The binder covered a largely helical surface of the bacterial crossover junction endodeoxyribonuclease RuvC, where hydrophobic side chains lie between more polar loops. All structures and outcomes described here were computed, and none was measured.

Target sequence: MLGIDPGYGRLGWSVIEKNLNLVDYGTIETASGCNIADRIHTIHTKLETIINLYRPDCAAIERLFFSKNTTTAIDVAKTIGAVVLTLRLHDIEHTEYTPSQIKQSLTGYGRAGKEQMKFMIKSIFKLTEIPQPDDAADAIAIALCHSLRCGS

Starting minibinder sequence: QKKKRKKKLKKKLKELFEFLGYLLHMLKRQLKREGVNYDIIIKIIEAIQDVVREIYRAMKELAAQ

Structure prediction before any mutation:
Amino acid sequence: MLGIDPGYGRLGWSVIEKNLNLVDYGTIETASGCNIADRIHTIHTKLETIINLYRPDCAAIERLFFSKNTTTAIDVAKTIGAVVLTLRLHDIEHTEYTPSQIKQSLTGYGRAGKEQMKFMIKSIFKLTEIPQPDDAADAIAIALCHSLRCGS
Amino acid sequence: QKKKRKKKLKKKLKELFEFLGYLLHMLKRQLKREGVNYDIIIKIIEAIQDVVREIYRAMKELAAQ
């Protein structure tokens, strides 16, 4: 299972097994000032490398809602589109979760703080320290949310 | 500073009990599912064991003061 945090300028990713084994995690970063086409190309290419290496059977993506359509919000939406297309090209079904859904699944509380979320991840995956950067930790949370909701 | 240490310890303990409650809720939800995944159940139980151990240690430290 692949977890994806589309974030601003940095995409978090994680791979977990059905038994909640943390296999790997990281980020895909795009250069500042990089045009959207080059950014999408980088995300697609690196995401394919991850897919080919780990062969996930499904993916979970954080669904973001913006109160206004800023340039950043539009660019994140284009990034999500590139991710969804890449997953589709590899026959990987995806599910989208709101931040509230992720928090509710991990803590029983839709407004849980970052510390409570990090504590859950550390405890479930038996980690000695919280994964860095925060985008990777968020991607792990998204993947865990999907595992807990789907039971597979 | 004992008072500052004691206050930090009580705050940690409150957070640990809240987290334990979340893990128990998660465990209940997993047990209600059709086709229970016992690998997930075991992971949750192991997390509960760790949290209970931390609670015990914090309680012992408070009792020693």
């Amino acid at each position: 299972m692949l977890g994806i945090d589309p974030g601003y300028g940095r995409l978090g990713w994680s791979v977990i097994e059905k038994n909640l084994n943390l296999v790997d995690y990281g980020t895909i970063e795009t250069a500042s000032g990089c045009n959207i086409a080059d950014r999408i190309h980088t995300i697609h290419t690196k995401l394919e490398t991850i897919i080919n290496l780990y062969r996930p059977d499904c993916a979970a993506i954080e669904r973001l809602f913006f109160s206004k359509n800023t340039t950043t919000a539009i660019d994140v939406a284009k990034t999500i589109g590139a991710v969804v297309l890449t997953l589709r090209l590899h026959d990987i079904e995806h599910t989208e979760y709101t931040p509230s859904q992720i928090k509710q699944s991990l803590t029983g509380y839709g407004r849980a703080g970052k510390e409570q979320m990090k504590f859950m991840i550390k405890s479930i995956f038996k980690l000695t320290e919280i994964p860095q950067p925060d985008d990777a930790a968020d991607a792990i949370a998204i993947a865990l949310c999907h595992s807990l909701r789907c039971g597979s | 500073q004992k008072k500052k240490r004691k206050k930090k310890l009580k705050k940690k303990l409150k957070e640990l009990f809240e987290f334990l409650g979340y893990l128990l809720h998660m465990l209940k939800r997993q047990l209600k599912r059709e086709g229970v995944n016992y690998d997930i159940i075991i992971k949750i139980i192991e997390a509960i064991q760790d949290v209970v151990r931390e609670i015990y240690r914090a309680m012992k430290e408070l009792a020693a003061q």

The binder's first helix lay against target Thr107, Phe119, Met120 and Leu148, and its second ran past target Leu20, Ser123 and Lys126. Each trial mutated the reference, meaning the best design up to that point, and was compared with it.

## Trial 1: positions 16, 30 and 47

This trial put phenylalanine in place of Leu16, methionine in place of Gln30 and glycine in place of Ala47. In the first helix, Leu16 had touched target Phe119 and Gln30 had hydrogen-bonded to the backbone of target Leu148. In the second, Ala47 had rested on target Ser123.

The set was predicted to reduce affinity and was dropped. No reliable bound arrangement emerged, and no single mutation could be blamed.

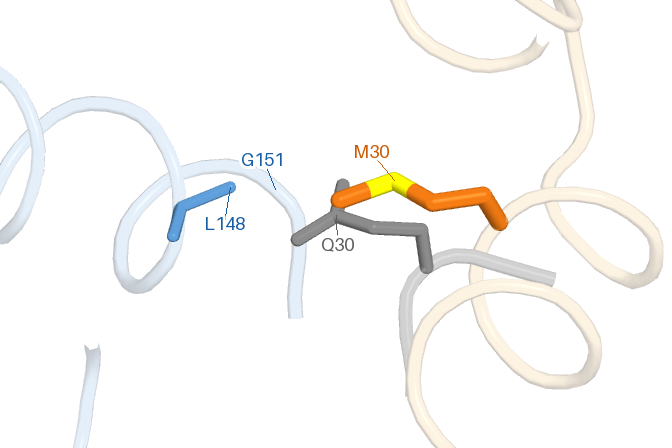
Methionine (orange) in place of Gln30 (gray), with target Leu148 and Gly151 in blue. These views use one predicted model apiece and draw its polar contacts as dashes; the text goes by what most predictions agree on, which may be fewer bonds.

## Trial 2: position 23

Phenylalanine went in place of Leu23, a first-helix residue touching target Met120. Predicted binding was judged far better, and the variant became the reference.

The ring kept target Met120 and added Ser123 and Ile124, probably filling a hydrophobic patch that leucine only partly covered. Among other shifts, binder Asn37 gained a hydrogen bond to the backbone of target Gly151.

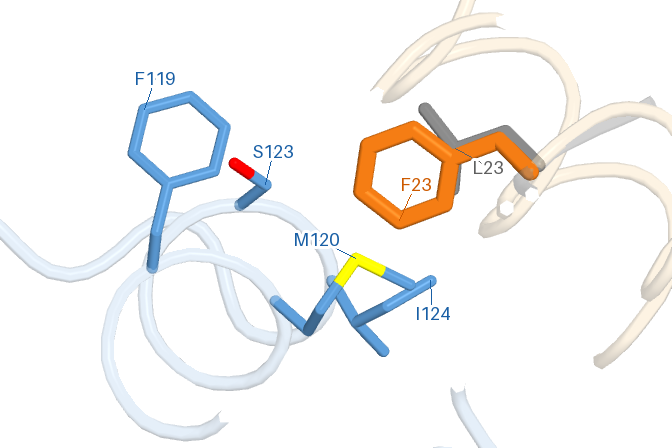
Phenylalanine in place of Leu23, with target Phe119, Met120, Ser123 and Ile124.

## Trial 3: position 19

The mutation was tyrosine in place of Phe19, which lay in the first helix against target Gln116, Phe119 and Met120. The variant was predicted to outperform the reference and replaced it.

Tyrosine kept target Gln116 and Phe119 but left Met120, while binder Lys43 gained a hydrogen bond to target Asn21. A more polar ring may suit this edge of the patch, although its hydroxyl showed no bonding partner.

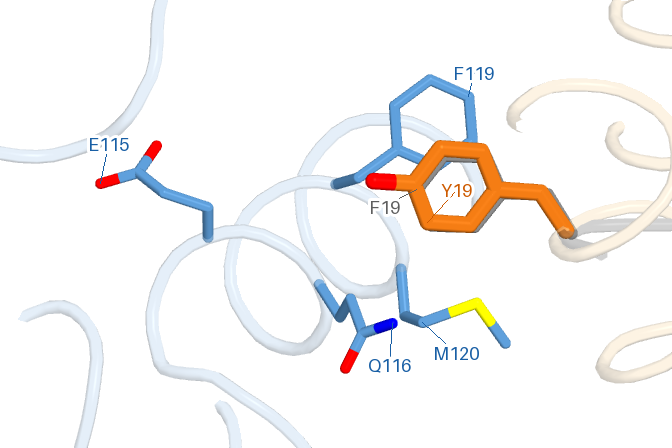
Tyrosine in place of Phe19, with target Gln116, Phe119 and Met120.

## Trial 4: position 22

Isoleucine went in place of first-helix Tyr22, which touched target Thr107, Tyr109 and Met120 and hydrogen-bonded to target Gln116. Predicted affinity decreased, so the reference stood.

Isoleucine retained only target Thr107 and Met120. Losing the hydroxyl, and with it the hydrogen bond, was a likely cost.

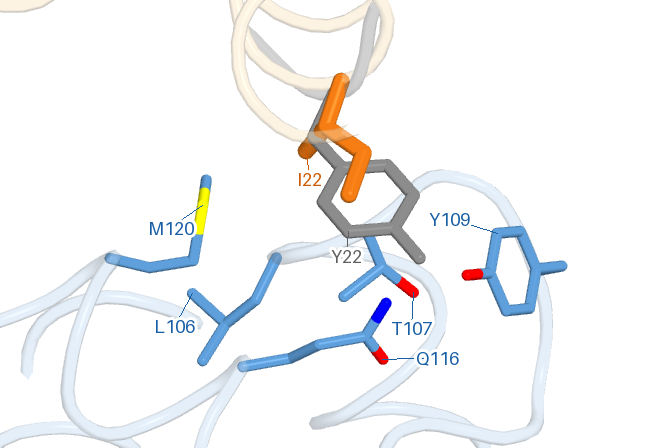
Isoleucine in place of Tyr22, with target Thr107, Tyr109, Gln116 and Met120.

## Trial 5: position 44

The second helix received tryptophan in place of Ile44, which only grazed target Ile124. The mutation was predicted to be strongly affinity-reducing and was discarded.

The binder could not be placed with confidence. The bulky indole may have crowded the interface or the binder's own helices.

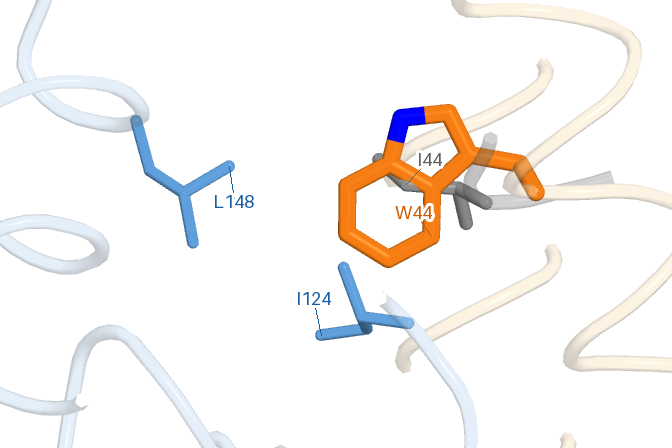
Tryptophan in place of Ile44, with target Ile124 and Leu148.

## Trial 6: position 47

Leucine was tried in place of Ala47, which sat against target Ser123. Modelled binding was judged far worse, and alanine stayed.

No dependable complex resulted. The second helix probably passed too close to the target here to admit a larger side chain.

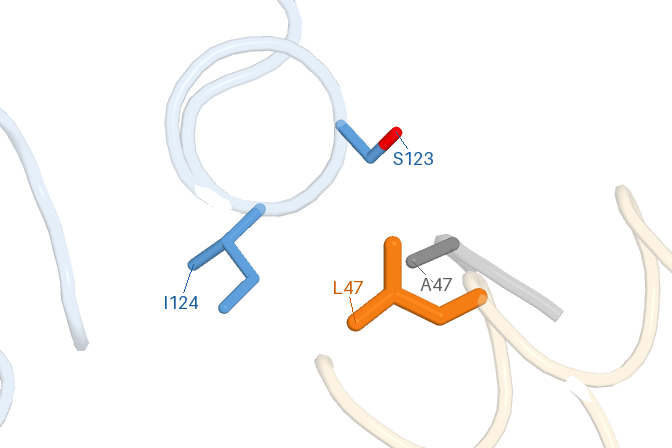
Leucine in place of Ala47, with target Ser123 and Ile124.

## Trial 7: position 30

Phenylalanine went in place of Gln30, which leaned on target Leu148 and hydrogen-bonded to its backbone. The variant was predicted to perform far worse than the reference and was dropped.

Its position on the target was uncertain. Phenylalanine cannot replace the amide's hydrogen bond, and its bulk may have added to the penalty.

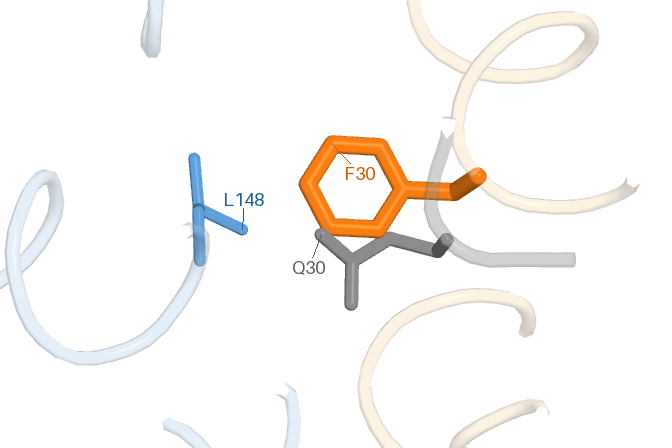
Phenylalanine in place of Gln30, with target Leu148.

## Trial 8: positions 23, 37 and 50

This trial combined isoleucine in place of Phe23, serine in place of Asn37 and leucine in place of Asp50. Phe23 had covered target Phe119, Met120, Ser123 and Ile124. Asn37, in the binder's loop, had bonded to the backbone of target Gly151, and second-helix Asp50 had formed a salt bridge with target Lys126.

Predicted affinity fell sharply, and none was kept. No trustworthy contacts were available. Given trial 2, losing the ring plausibly contributed, but the effects could not be separated.

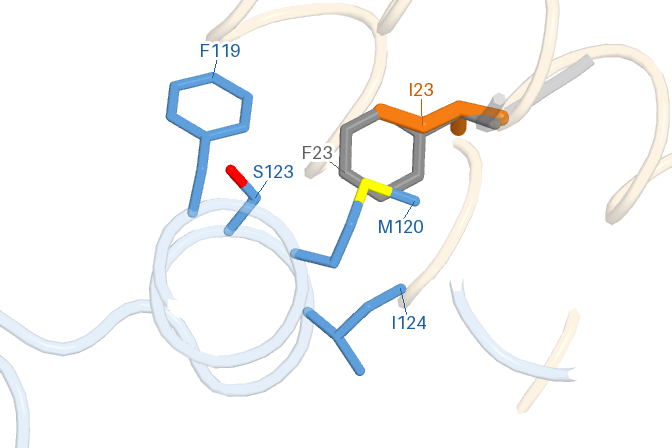
Isoleucine in place of Phe23, with target Phe119, Met120, Ser123 and Ile124.

## Trial 9: positions 22 and 54

Serine went in place of Tyr22, the hydrogen-bond partner of target Gln116, and glutamine in place of second-helix Glu54, which had no lasting target contact. The pair was predicted to enhance affinity and was carried forward.

Ser22 still bonded to target Gln116 and added a bond to the backbone of target Thr107, while Gln54 reached target Phe119. The salt bridge with target Lys126 passed from binder Asp50 to Glu46. Either mutation, or both, could explain the gain.

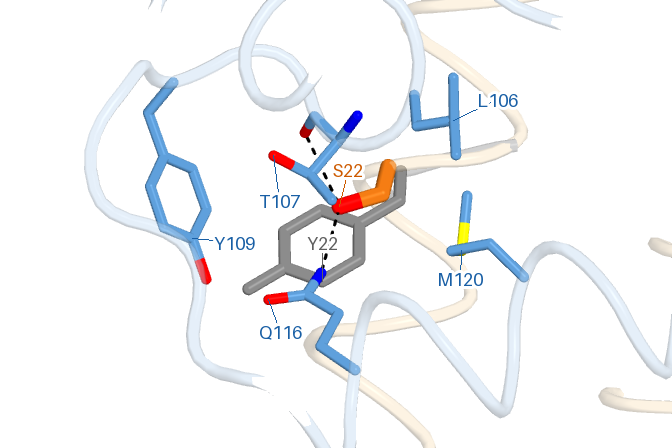
Serine in place of Tyr22, with target Thr107, Tyr109, Gln116 and Met120.

## Trial 10: position 14

Arginine was put in place of Lys14, a first-helix residue without a stable target contact. Computed binding was judged about equivalent, and the reference stood.

Arginine found no partner either, as might be expected of a charge-preserving swap outside the interface.

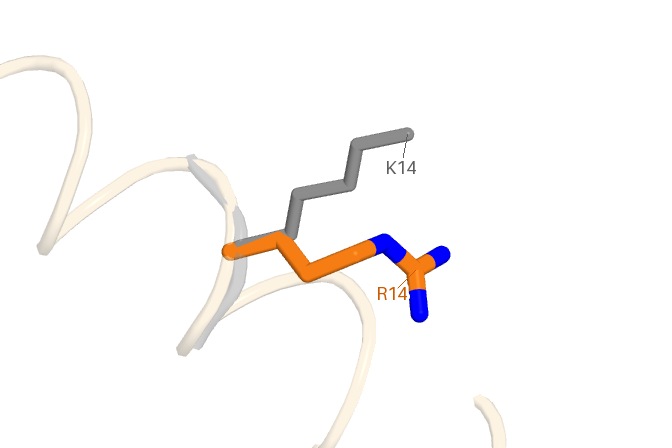
Arginine in place of Lys14, with no target residue near enough to show.

## Trial 11: positions 36 and 51

Lysine went in place of Val36, a loop residue with no persistent target contact, and threonine in place of second-helix Val51, which touched target Phe119. The variant was predicted to perform roughly on par with the reference and was not adopted.

Lys36 remained unengaged, and Thr51 still met target Phe119, probably because threonine resembles valine in shape.

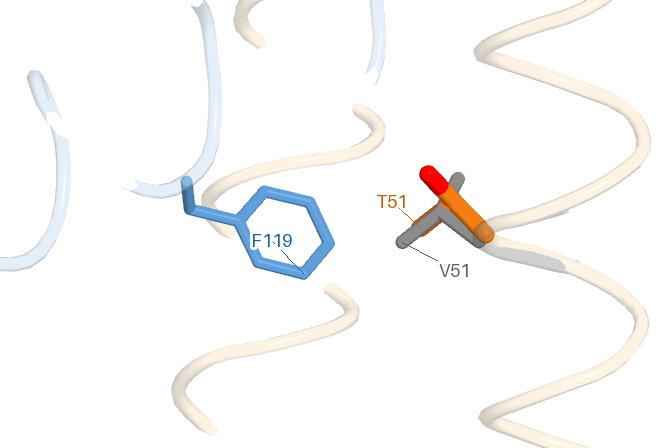
Threonine in place of Val51, with target Phe119.

## Trial 12: position 52

The second helix took isoleucine in place of Val52, which made no consistent contact with the target. Predicted affinity was essentially maintained, and valine stayed.

The extra carbon brought no new contact, which likely explained the result.

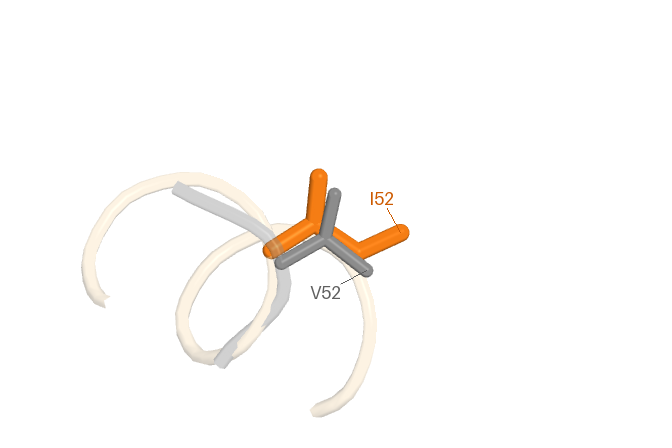
Isoleucine in place of Val52, with no target residue near enough to show.

## Trial 13: positions 22 and 37

Alanine went in place of Ser22, which hydrogen-bonded to target Thr107 and Gln116, and serine in place of Asn37, which now only brushed target Lys18. The pair was predicted to reduce affinity and was dropped.

Ala22 kept its packing on target Thr107 and Met120 but lost both bonds, and Ser37 had no regular partner. Together with trial 4, this suggested a role for the hydroxyl at position 22, although the loop mutation may have contributed.

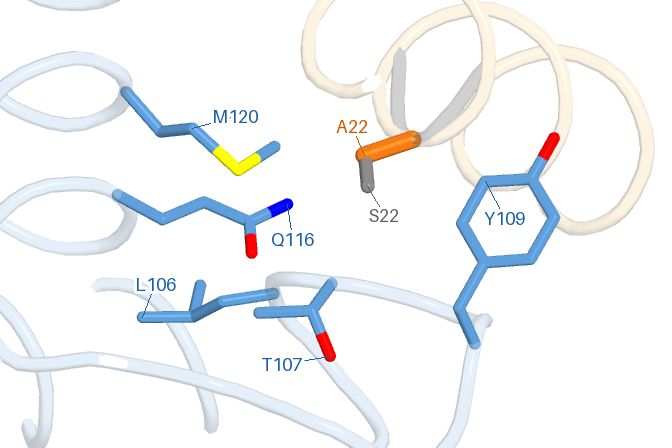
Alanine in place of Ser22, with target Thr107, Gln116 and Met120.

## Trial 14: position 40

Tyrosine was tried in place of Ile40, which touched target Leu20 from early in the second helix. Predicted binding was judged worse, and isoleucine stayed.

Tyrosine kept target Leu20, added Asn19, Ser147, Leu148 and Gly151, and bonded to the backbone of target Lys18. These wider contacts did not explain the decline.

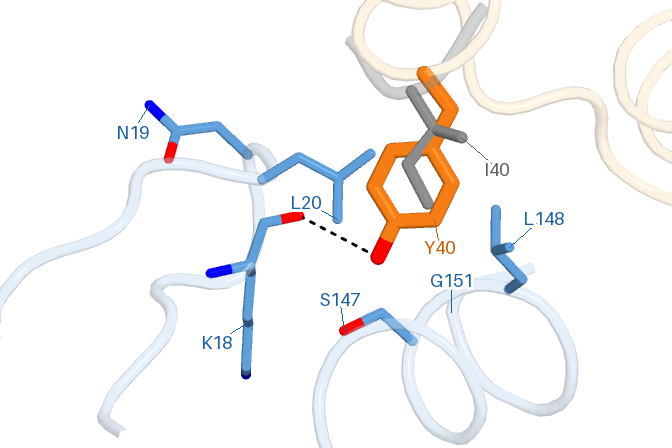
Tyrosine in place of Ile40, with target Lys18, Asn19, Leu20 and Leu148.

## Trial 15: positions 18, 25 and 33

Lysine went in place of each of Glu18, His25 and Arg33. In the first helix, Glu18 had grazed target Gln116 and His25 had touched target Gly108. In the loop, Arg33 had bonded to the backbone of target Arg149 and Cys150. The variant was predicted to perform better and became the reference.

Lys18 still only grazed target Gln116, Lys25 hydrogen-bonded to target Tyr109, and Lys33 bonded to the backbone of target Leu148 and Arg149. Binder Arg29 also gained a bond to the backbone of target Gln104. These polar contacts may have helped, but no mutation was tested alone.

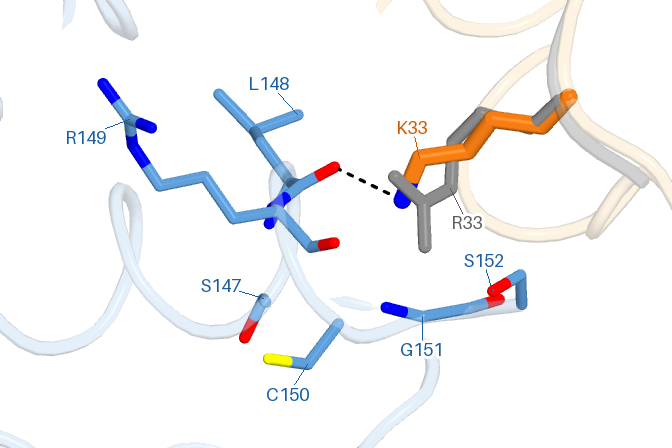
Lysine in place of Arg33, with target Leu148, Arg149 and Cys150.

## Trial 16: positions 23, 30 and 37

This trial put glutamate in place of Phe23, methionine in place of Gln30 and aspartate in place of Asn37. Phe23 had covered the hydrophobic patch, Gln30 had bonded to target Leu148, and Asn37 had skimmed target Lys18 and Gly151. Predicted affinity decreased greatly, and the reference stood.

Glu23 touched target Met120 and bonded to Ser123, but lost Phe119 and Ile124. Met30 met target Leu148 without the hydrogen bond, and Asp37 stayed peripheral. A charge on the hydrophobic patch and the missing bond were both plausible costs.

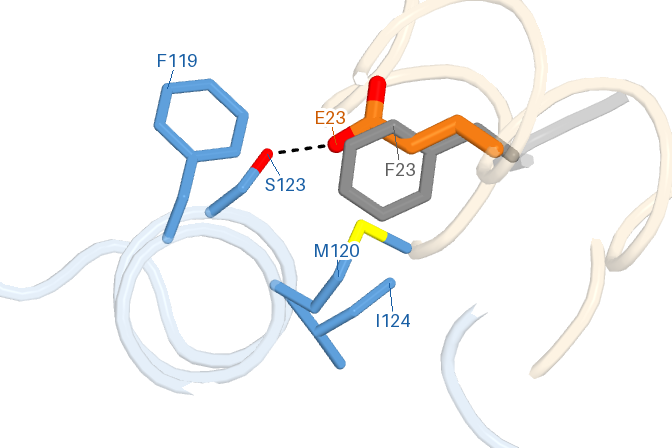
Glutamate in place of Phe23, with target Phe119, Met120, Ser123 and Ile124.

## The resulting design

The best design came from trial 15 and was predicted to bind far better than the start. It carried the new residues Lys18, Tyr19, Ser22, Phe23, Lys25, Lys33 and Gln54.

Final sequence: QKKKRKKKLKKKLKELFKYLGSFLKMLKRQLKKEGVNYDIIIKIIEAIQDVVRQIYRAMKELAAQ

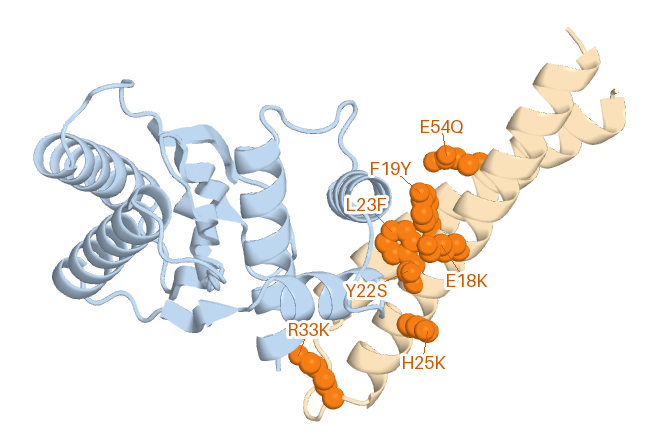
The final complex, with the target pale blue, the binder pale orange and side chains that differ from the start as orange spheres.

The predictions favored an aromatic center on the binder: phenylalanine at 23 over target Phe119, Met120, Ser123 and Ile124, with tyrosine at 19 beside it. Around that center they appeared to favor hydrogen bonds, from a hydroxyl at binder position 22 to target Gln116 and from glutamine at 30 to the backbone of target Leu148. Glutamine at 54 and the three lysines were favored only as parts of combinations.

The predictions disfavored bulkier residues at binder positions 40, 44 and 47, every variant with a nonpolar residue at 22 or 30, and both combinations that removed the ring at 23. The mutations tried at 14, 36, 51 and 52 made little predicted difference.